A nanobody against a BrnT family toxin, mutant by mutant

We start with a nanobody of 119 residues that lies across a bacterial toxin of the BrnT family, gripping it with both its loops and its framework.

The starting nanobody is: QLQLVESGGGLVQAGGSLRLSCTASGRADRMGWFRQGPGKEREFVALILLSIDKPYYADSVKGRFTISRDNAKNTLYLQMNSLKSEDTAVYYCAAVYFDKSLETMDVYWGKGTRVTVSS

The target is: MVYTKNKSFSFEWDNLKSEKNLKKHGVSFELAMTVFDDPWAWITTDEKHSTVTEVREWIVGLSDNGVLVVVFTKRLHGKVYRIISARAASRRERRIYEDFKKLSF

The predicted pose of the binder on its target:
């Protein structure tokens, strides 16, 4: 499934993984992609779950419904973002997000 | 320690253009521009999330300002078009380096470059 917003990149995901993620975490991948519109998001590499051929990253940011943690990987030199999983941020992660928002620009 | 060197500020007539530059001494995860006008608090202008190469703008500058970068030179640009008197401010380059092992952010600010828009 490929989704494009008014952006320089588009999103994709496996439909079965999206359905499983919604059942497990209560978060749709449609909601997850809205995190990429948050200028105050922070992004880091997920070294535990990255492989030589697939670098996985987290984005933690405000979605249309709360702060999420979204795991993604880049495809086609950053023109496509594949969403792998998404969940609500924990209380600790929300606190870190809010603190970083206050300390960063 | 990341150092930021700004340039490109000056005096310009309303409706004119300026291009600000900010050269960073190393890598950053987020870079952007803030400004502080006379008697005002510092306000957000534009930023870029470098890992996804996505720009974001304050509503007051959308369509007039463009943020961009040259990775080879570690340089961030702010192209300012259709300048207005209310754009008069000291413009600050800022960069964020995220240390993921410590879950900390280091924030670096330039000294600022003055932009004066005359009517």
């Amino acid at each position: 499934m490929v989704y494009t917003k008014n952006k320089s990149f588009s999103f994709e995901w496996d439909n079965l993984k999206s359905e499983k993620n919604l059942k497990k975490h209560g978060v749709s991948f449609e909601l997850a992609m809205t995190v990429f519109d948050d200028p105050w998001a922070w992004i880091t590499t997920d070294e535990k779950h990255s492989t030589v051929t697939e670098v996985r990253e987290w984005i933690v940011g405000l979605s249309d419904n709360g702060v999420l943690v979204v795991v993604f990987t880049k495809r086609l030199h950053g023109k496509v973002y594949r969403i792998i999983s998404a969940r609500a941020a924990s209380r600790r992660e929300r606190r870190i997000y809010e603190d970083f928002k206050k300390l960063s620009f | 320690q990341l150092q930021l060197v700004e340039s490109g500020g000056g005096l310009v007539q309303a409706g004119g253009s300026l291009r600000l530059s900010c050269t960073a001494s190393g890598r950053a995860d987020r870079m952007g521009w803030f400004r502080q006008g006379p008697g005002k608090e510092r306000e957000f202008v534009a930023l870029i999330l470098l890992s996804i190469d996505k720009p974001y703008y304050a509503d007051s500058v959308k369509g007039r300002f463009t943020i961009s970068r040259d990775n080879a030179k570690n340089t961030l640009y702010l192209q300012m078009n259709s300048l207005k008197s209310e754009d008069t401010a000291v413009y600050y380059c800022a960069a964020v380096y995220f240390d993921k092992s410590l879950e900390t952010m280091d924030v670096y600010w330039g000294k600022g470059t003055r932009v004066t828009v005359s009517s």

Every structure and every change in binding here is computed, and none has been confirmed by measurement. Numbering runs sequentially along each chain, with no antibody scheme.

At one end of the interface, the nanobody's L49, S51 and I52 gather around target I43. In the middle, its R30 hydrogen-bonds to a target loop, while its F98 rests on target W42, T44 and F100. Several framework residues surround target F105, and the nanobody's K100 and E103 form salt bridges with target E47 and R92, respectively. Each mutant is made from the best design so far, the current lead, and compared with it. Mutations are always in the nanobody.

The first mutation is R30Q. The arginine hydrogen-bonds to target S104 and to the backbone of target W40 and A41, and leans on target F105. Predicted binding after R30Q is better than that of the starting design, so this becomes the current lead. The pose shifts, and the glutamine lies against target W42 and F100 while bonding to the backbone of target I43. A shorter, uncharged side chain may simply sit more comfortably beside these aromatic rings.

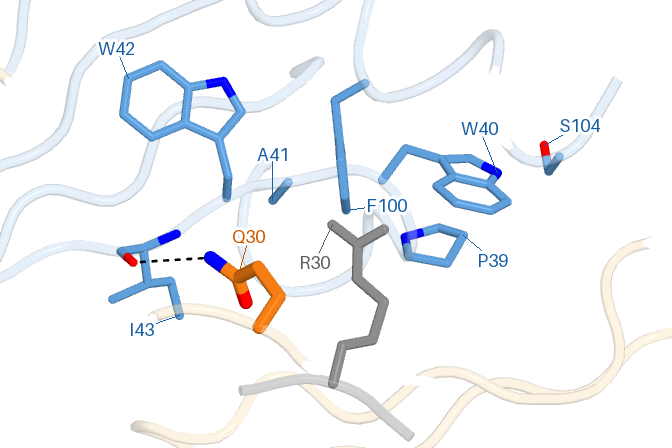
R30Q is shown near target W40, W42, I43 and F100, with the old side chain gray, the new one orange and target residues blue. The close-ups each come from a single predicted structure, whose polar contacts are dashed; the text counts only contacts that most of the models share.

At the same position, Q30M replaces that glutamine, with its backbone bond and aromatic neighbours. The change is computed to be neutral for affinity, and glutamine stays. Methionine keeps only the contact with target F100, which suggests that being rid of arginine matters more than the bond to target I43.

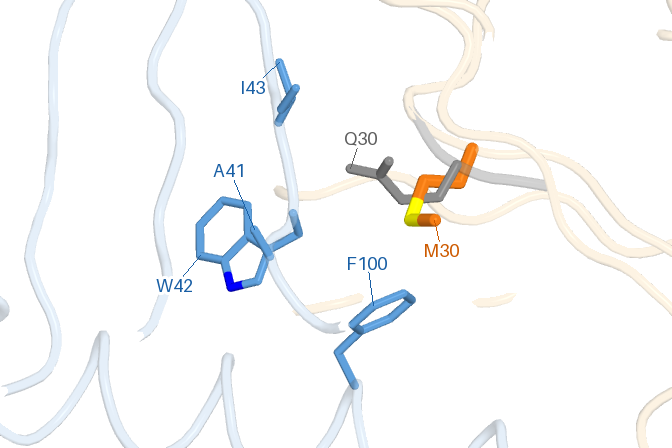
Q30M is shown with target A41, W42, I43 and F100.

Next door, D29E lengthens an aspartate that rests on target T44. Adding it is expected to weaken binding. The glutamate only grazes target I43 and T44, the nanobody's Q30 moves its backbone bond from target I43 to A41, and its S51 loses a bond to target K74. One extra methylene seems enough to disturb the fit along this strand.

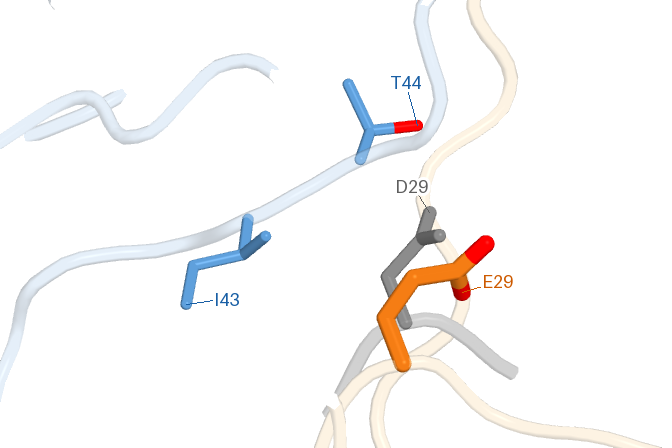
D29E is shown beside target I43 and T44.

Y56E puts an acid in place of a tyrosine that now lies against target P39. With it, the target is predicted to be engaged about as well as by the current lead, which stands. Glutamate still touches the proline, although the nanobody's K54 loses a salt bridge to target D37. Apparently this contact does not need a ring.

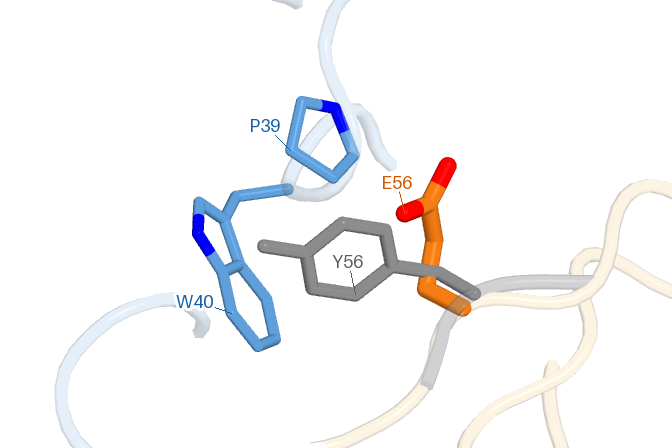
Y56E is shown beside target P39 and W40.

Now take S51N. The serine touches target I43 and hydrogen-bonds to target E57 and K74, with a backbone bond to that lysine as well. In the model, the interaction is strongly disfavoured. No reliable pose emerges, so we can only infer that asparagine fits poorly where a small hydroxyl reaches both charged partners.

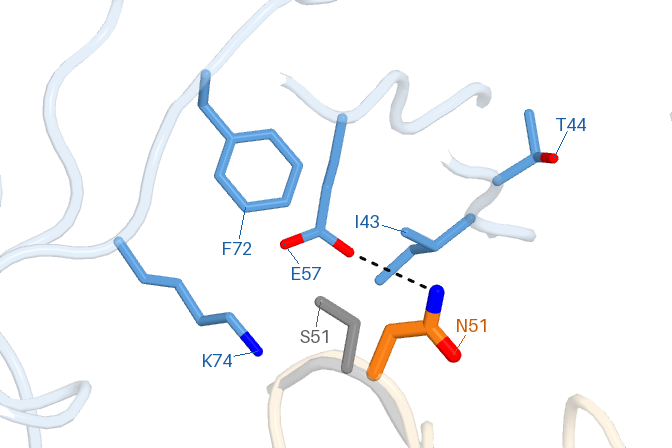
S51N is shown with target I43, E57 and K74.

T104M changes a threonine that only brushes target I96. Computed binding is on par with that of the current lead, and we keep threonine. Methionine makes the same glancing contact, so its extra hydrophobic surface probably goes unused.

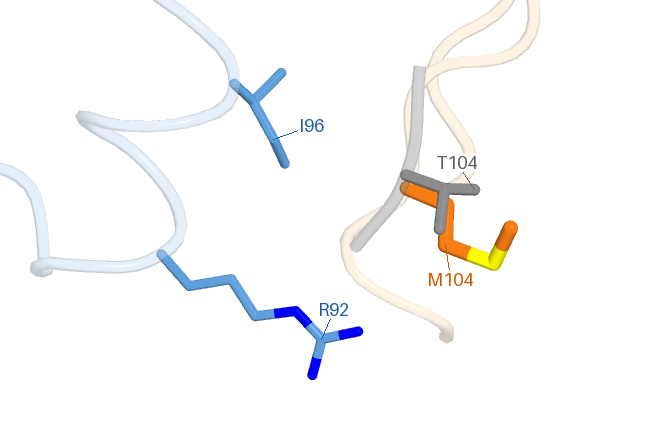
T104M is shown near target R92 and I96.

I52A trims an isoleucine that nestles against target I43, F72 and Y81 and bonds to that tyrosine through its backbone. This mutation sharply reduces predicted affinity. The mutant cannot be placed with confidence, and the likely reason is that a methyl group leaves this hydrophobic patch unfilled.

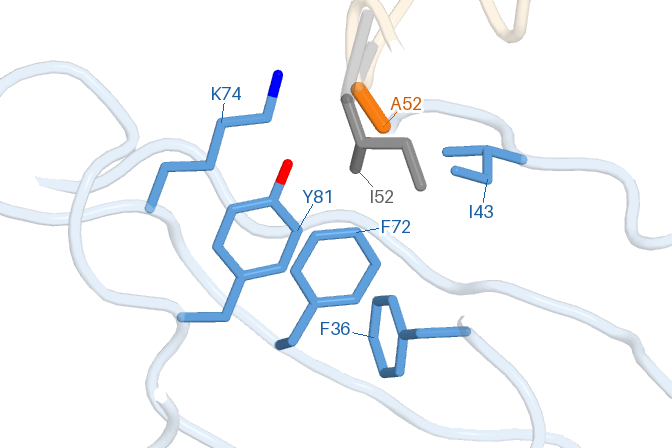
I52A is shown among target F36, I43, F72 and Y81.

S51W/I52E changes both the serine bonded to target E57 and K74 and the isoleucine on the hydrophobic patch. The pair is predicted to make binding much weaker, again without a trustworthy pose. Crowding by tryptophan and burial of a charge are both plausible, and we cannot separate them.

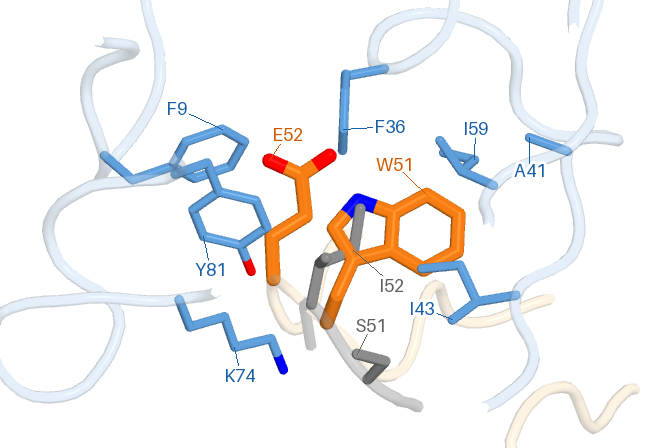
S51W/I52E is shown with target F36, I43, K74 and Y81.

S51G/E103L/M105F removes that same hydroxyl, a glutamate paired with target R92, and a methionine lying on target D99 and F100. In the prediction, the target is engaged less well than by the current lead. The pose is uncertain; lost polar bonds could be responsible, but no single mutation can be blamed.

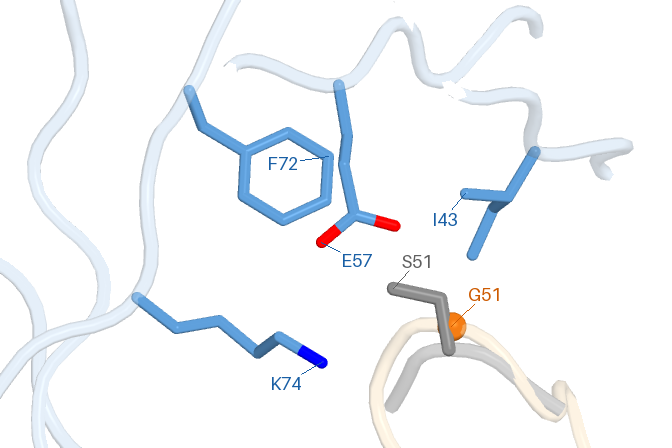
S51G is shown with target I43, E57, F72 and K74.

In R27N/D29F/M105Y, the old arginine skims target T45, the aspartate rests on target T44, and the methionine meets target D99 and F100. Interaction is computed to be heavily disfavoured. Two new rings may be too much bulk, though without a dependable pose that remains a guess.

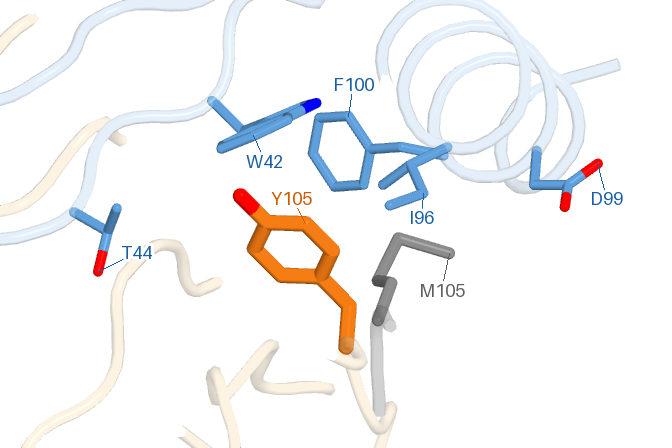
M105Y, laid onto the earlier design's pose, is shown near target W42, I96, D99 and F100.

D29W/K54Y/E103A replaces three charged residues. The aspartate touches target T44, the lysine pairs with target D37 and bonds to the backbone of target F36, and the glutamate pairs with target R92. Predicted binding is far worse than that of the current lead, and no clear pose is found. Giving up two salt bridges while adding two large rings could account for it.

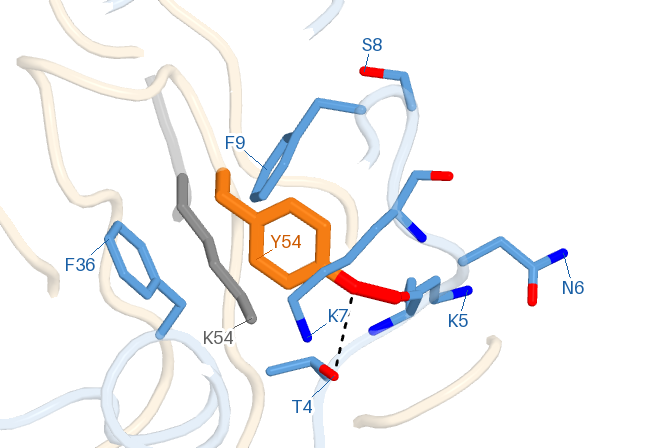
K54Y is shown with target residues T4 through F9, and F36.

Y56L/K100T changes the tyrosine on target P39 and a lysine that lies along target T44 and W58, now pairing with target D46. The variant enhances predicted affinity and becomes the current lead, adding both mutations to R30Q. Leucine reaches target W40 as well as P39, while threonine keeps the contact with target W58. Better hydrophobic packing may outweigh the lost salt bridges, including that of nanobody K54, but either mutation could be responsible.

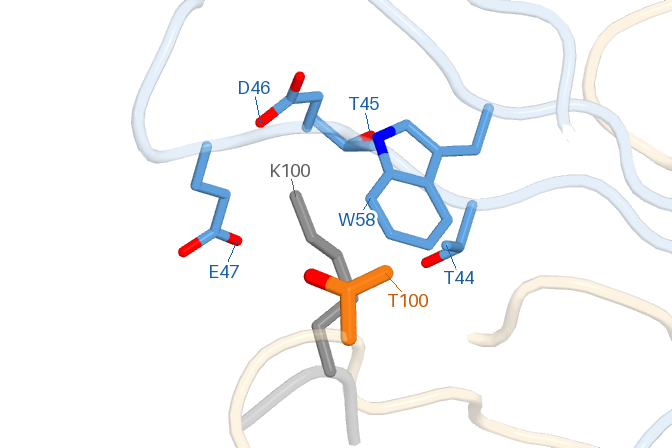
K100T is shown with target T44, D46, E47 and W58.

L49M/V96Y/E103Q alters a leucine on target I43, a valine on target F100, and the glutamate bridged to target R92. Together they are expected to tighten binding, and all three are carried forward. Methionine spans target A41 and I43, and tyrosine stays on target F100. Glutamine gives up the salt bridge but still holds target R92 through its backbone, and adds a hydrogen bond to target E93. The nanobody's F98 and M105 also find new hydrophobic partners. A neutral amide plausibly suits a spot with opposite charges side by side, though the credit belongs to the set.

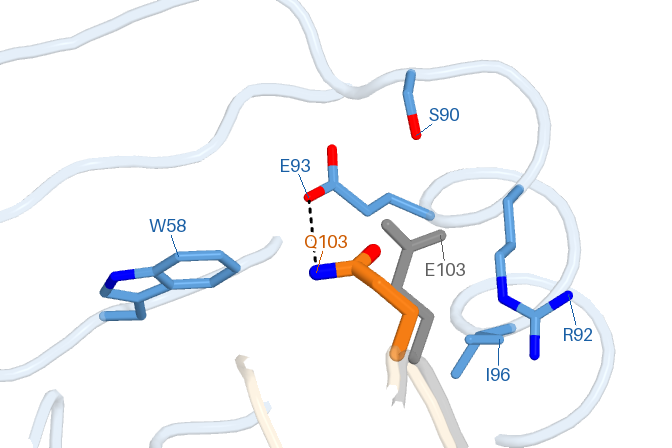
E103Q is shown with target R92, E93 and I96.

D106Y replaces an aspartate with no lasting target contact. With tyrosine in place, the target is predicted to be engaged better, and this mutant becomes the current lead. The tyrosine finds no steady partner either, but the nanobody's T104 gains a hydrogen bond to target R92. The effect may be indirect, through the shape of the loop.

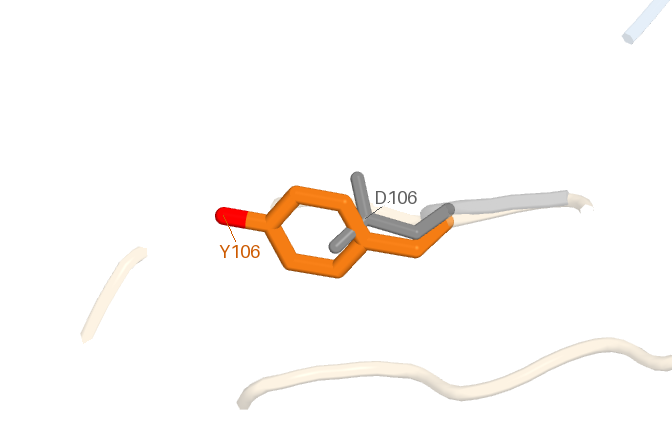
D106Y is shown with no target residue close enough to be drawn.

Consider D29F/L102D/V107M. The aspartate now lies against target I43 and T44 and hydrogen-bonds to the latter, the leucine grazes target R92, and the valine touches target F105. The modelled interaction is strongly disfavoured. Phenylalanine loses hold of the strand, the new aspartate hardly reaches target R92, and methionine moves to target L103. As with D29E, nanobody Q30 loses its bond to target I43, which points toward position 29 without isolating it.

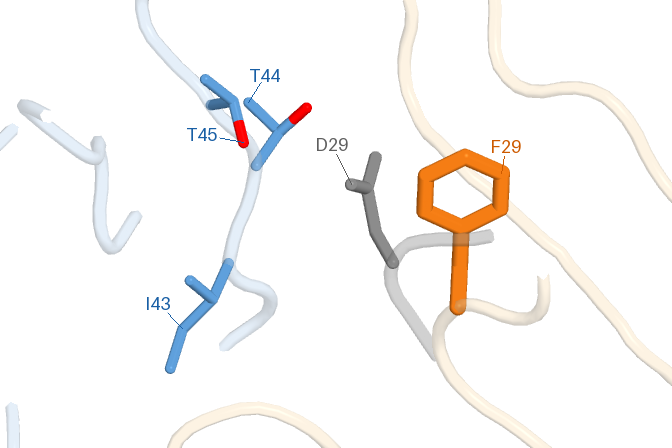
D29F is shown with target I43, T44 and T45.

V107F changes only that valine against target F105. Binding is predicted to be worse than that of the current lead. The new ring makes no stable contact, and the nanobody's M105 also lets go of target F105, so a compact side chain seems to fit better here.

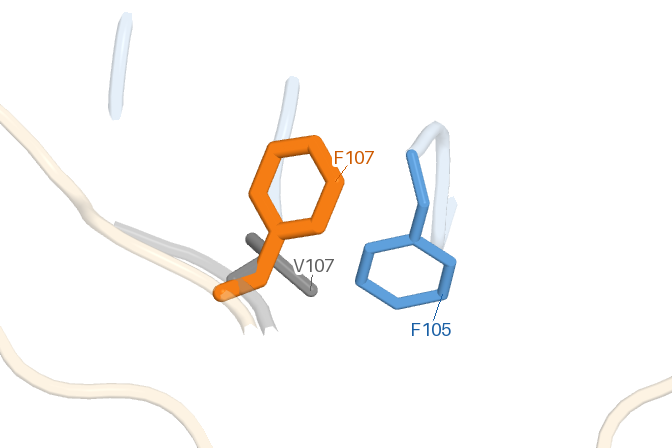
V107F is shown with target F105.

R27Y/L56Y replaces an arginine now paired with target E47 and the leucine on target P39 and W40. The variant greatly reduces computed affinity. The new Y27 has no steady partner, the restored Y56 reaches only target P39, and the bond from nanobody T104 to target R92 disappears. The missing salt bridge and thinner packing may both contribute.

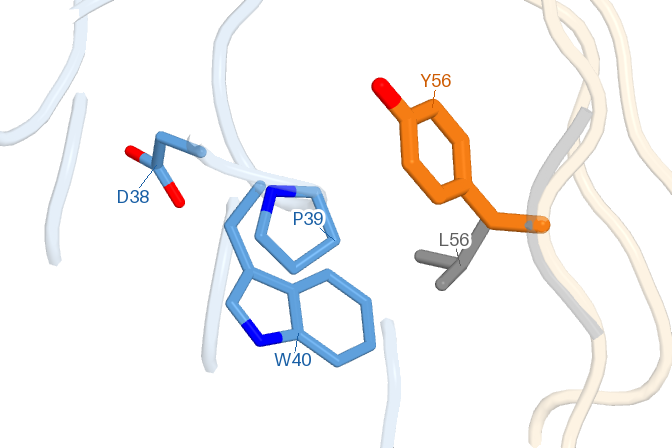
L56Y is shown with target D38, P39 and W40.

S51R returns to the serine that hydrogen-bonds to target E57 and K74. Adding it is predicted to make binding weaker. Arginine does form a salt bridge with target E57 and touches target I43, but it also brings positive charge close to target K74. That repulsion, along with the lost hydroxyl bonds, probably outweighs the gain.

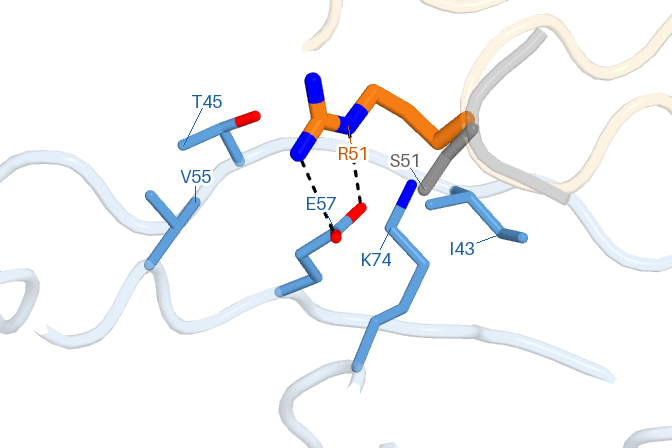
S51R is shown with target I43, E57 and K74.

Y96A/Y97W changes two tyrosines, the first lying against target F100 and F105, the second without a lasting contact. In the model, the target is engaged less well than by the current lead. Alanine scarcely reaches target F100, tryptophan picks up no steady contact, and nanobody M105 loses target F105. Lost aromatic packing is a reasonable explanation, although the two mutations are not tested apart.

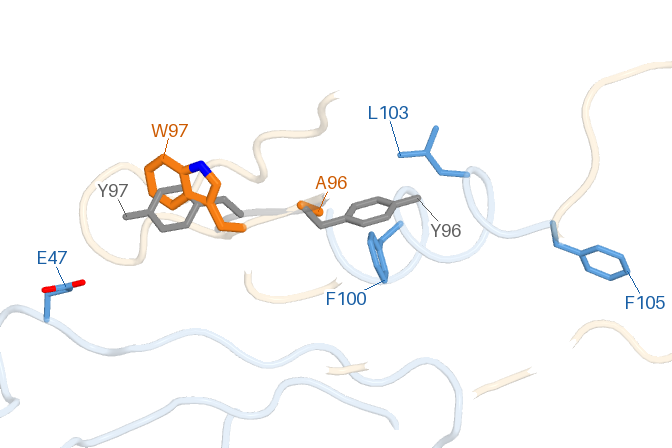
Y96A/Y97W is shown with target E47, F100, L103 and F105.

The best design overall is therefore R30Q/L49M/Y56L/V96Y/K100T/E103Q/D106Y. It is predicted to bind far better than the starting nanobody, and its interface is modelled with confidence.

Its sequence is: QLQLVESGGGLVQAGGSLRLSCTASGRADQMGWFRQGPGKEREFVALIMLSIDKPLYADSVKGRFTISRDNAKNTLYLQMNSLKSEDTAVYYCAAYYFDTSLQTMYVYWGKGTRVTVSS

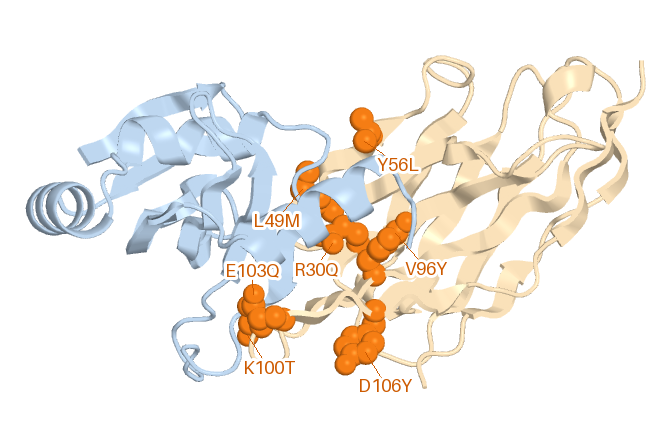
The whole final complex is shown with the target pale blue, the nanobody pale orange and the side chains that differ from the start as orange spheres.

So what does this target want? The predictions favour a small hydroxyl at nanobody position 51, bonding to target E57 and K74, next to a substantial hydrophobic side chain at 52 against target I43 and Y81. Along the target strand from W42 to T44, they favour a short aspartate at nanobody position 29 and an uncharged residue at 30, with the ring of nanobody F98 lying alongside. Compact valine at 107 suits target F105, and tyrosine at 106 seems to help indirectly.

Other preferences rest on mutations made in groups. These are hydrophobic side chains at nanobody positions 49 and 56, an aromatic at 96 against target F100 and F105, threonine at 100 on target W58, a neutral amide at 103 beside target R92 and E93, and arginine at 27 facing target E47. The predictions argue against enlarging nanobody residues 29, 51 or 107, against shrinking 52, and against gaining a salt bridge at the price of placing like charges together.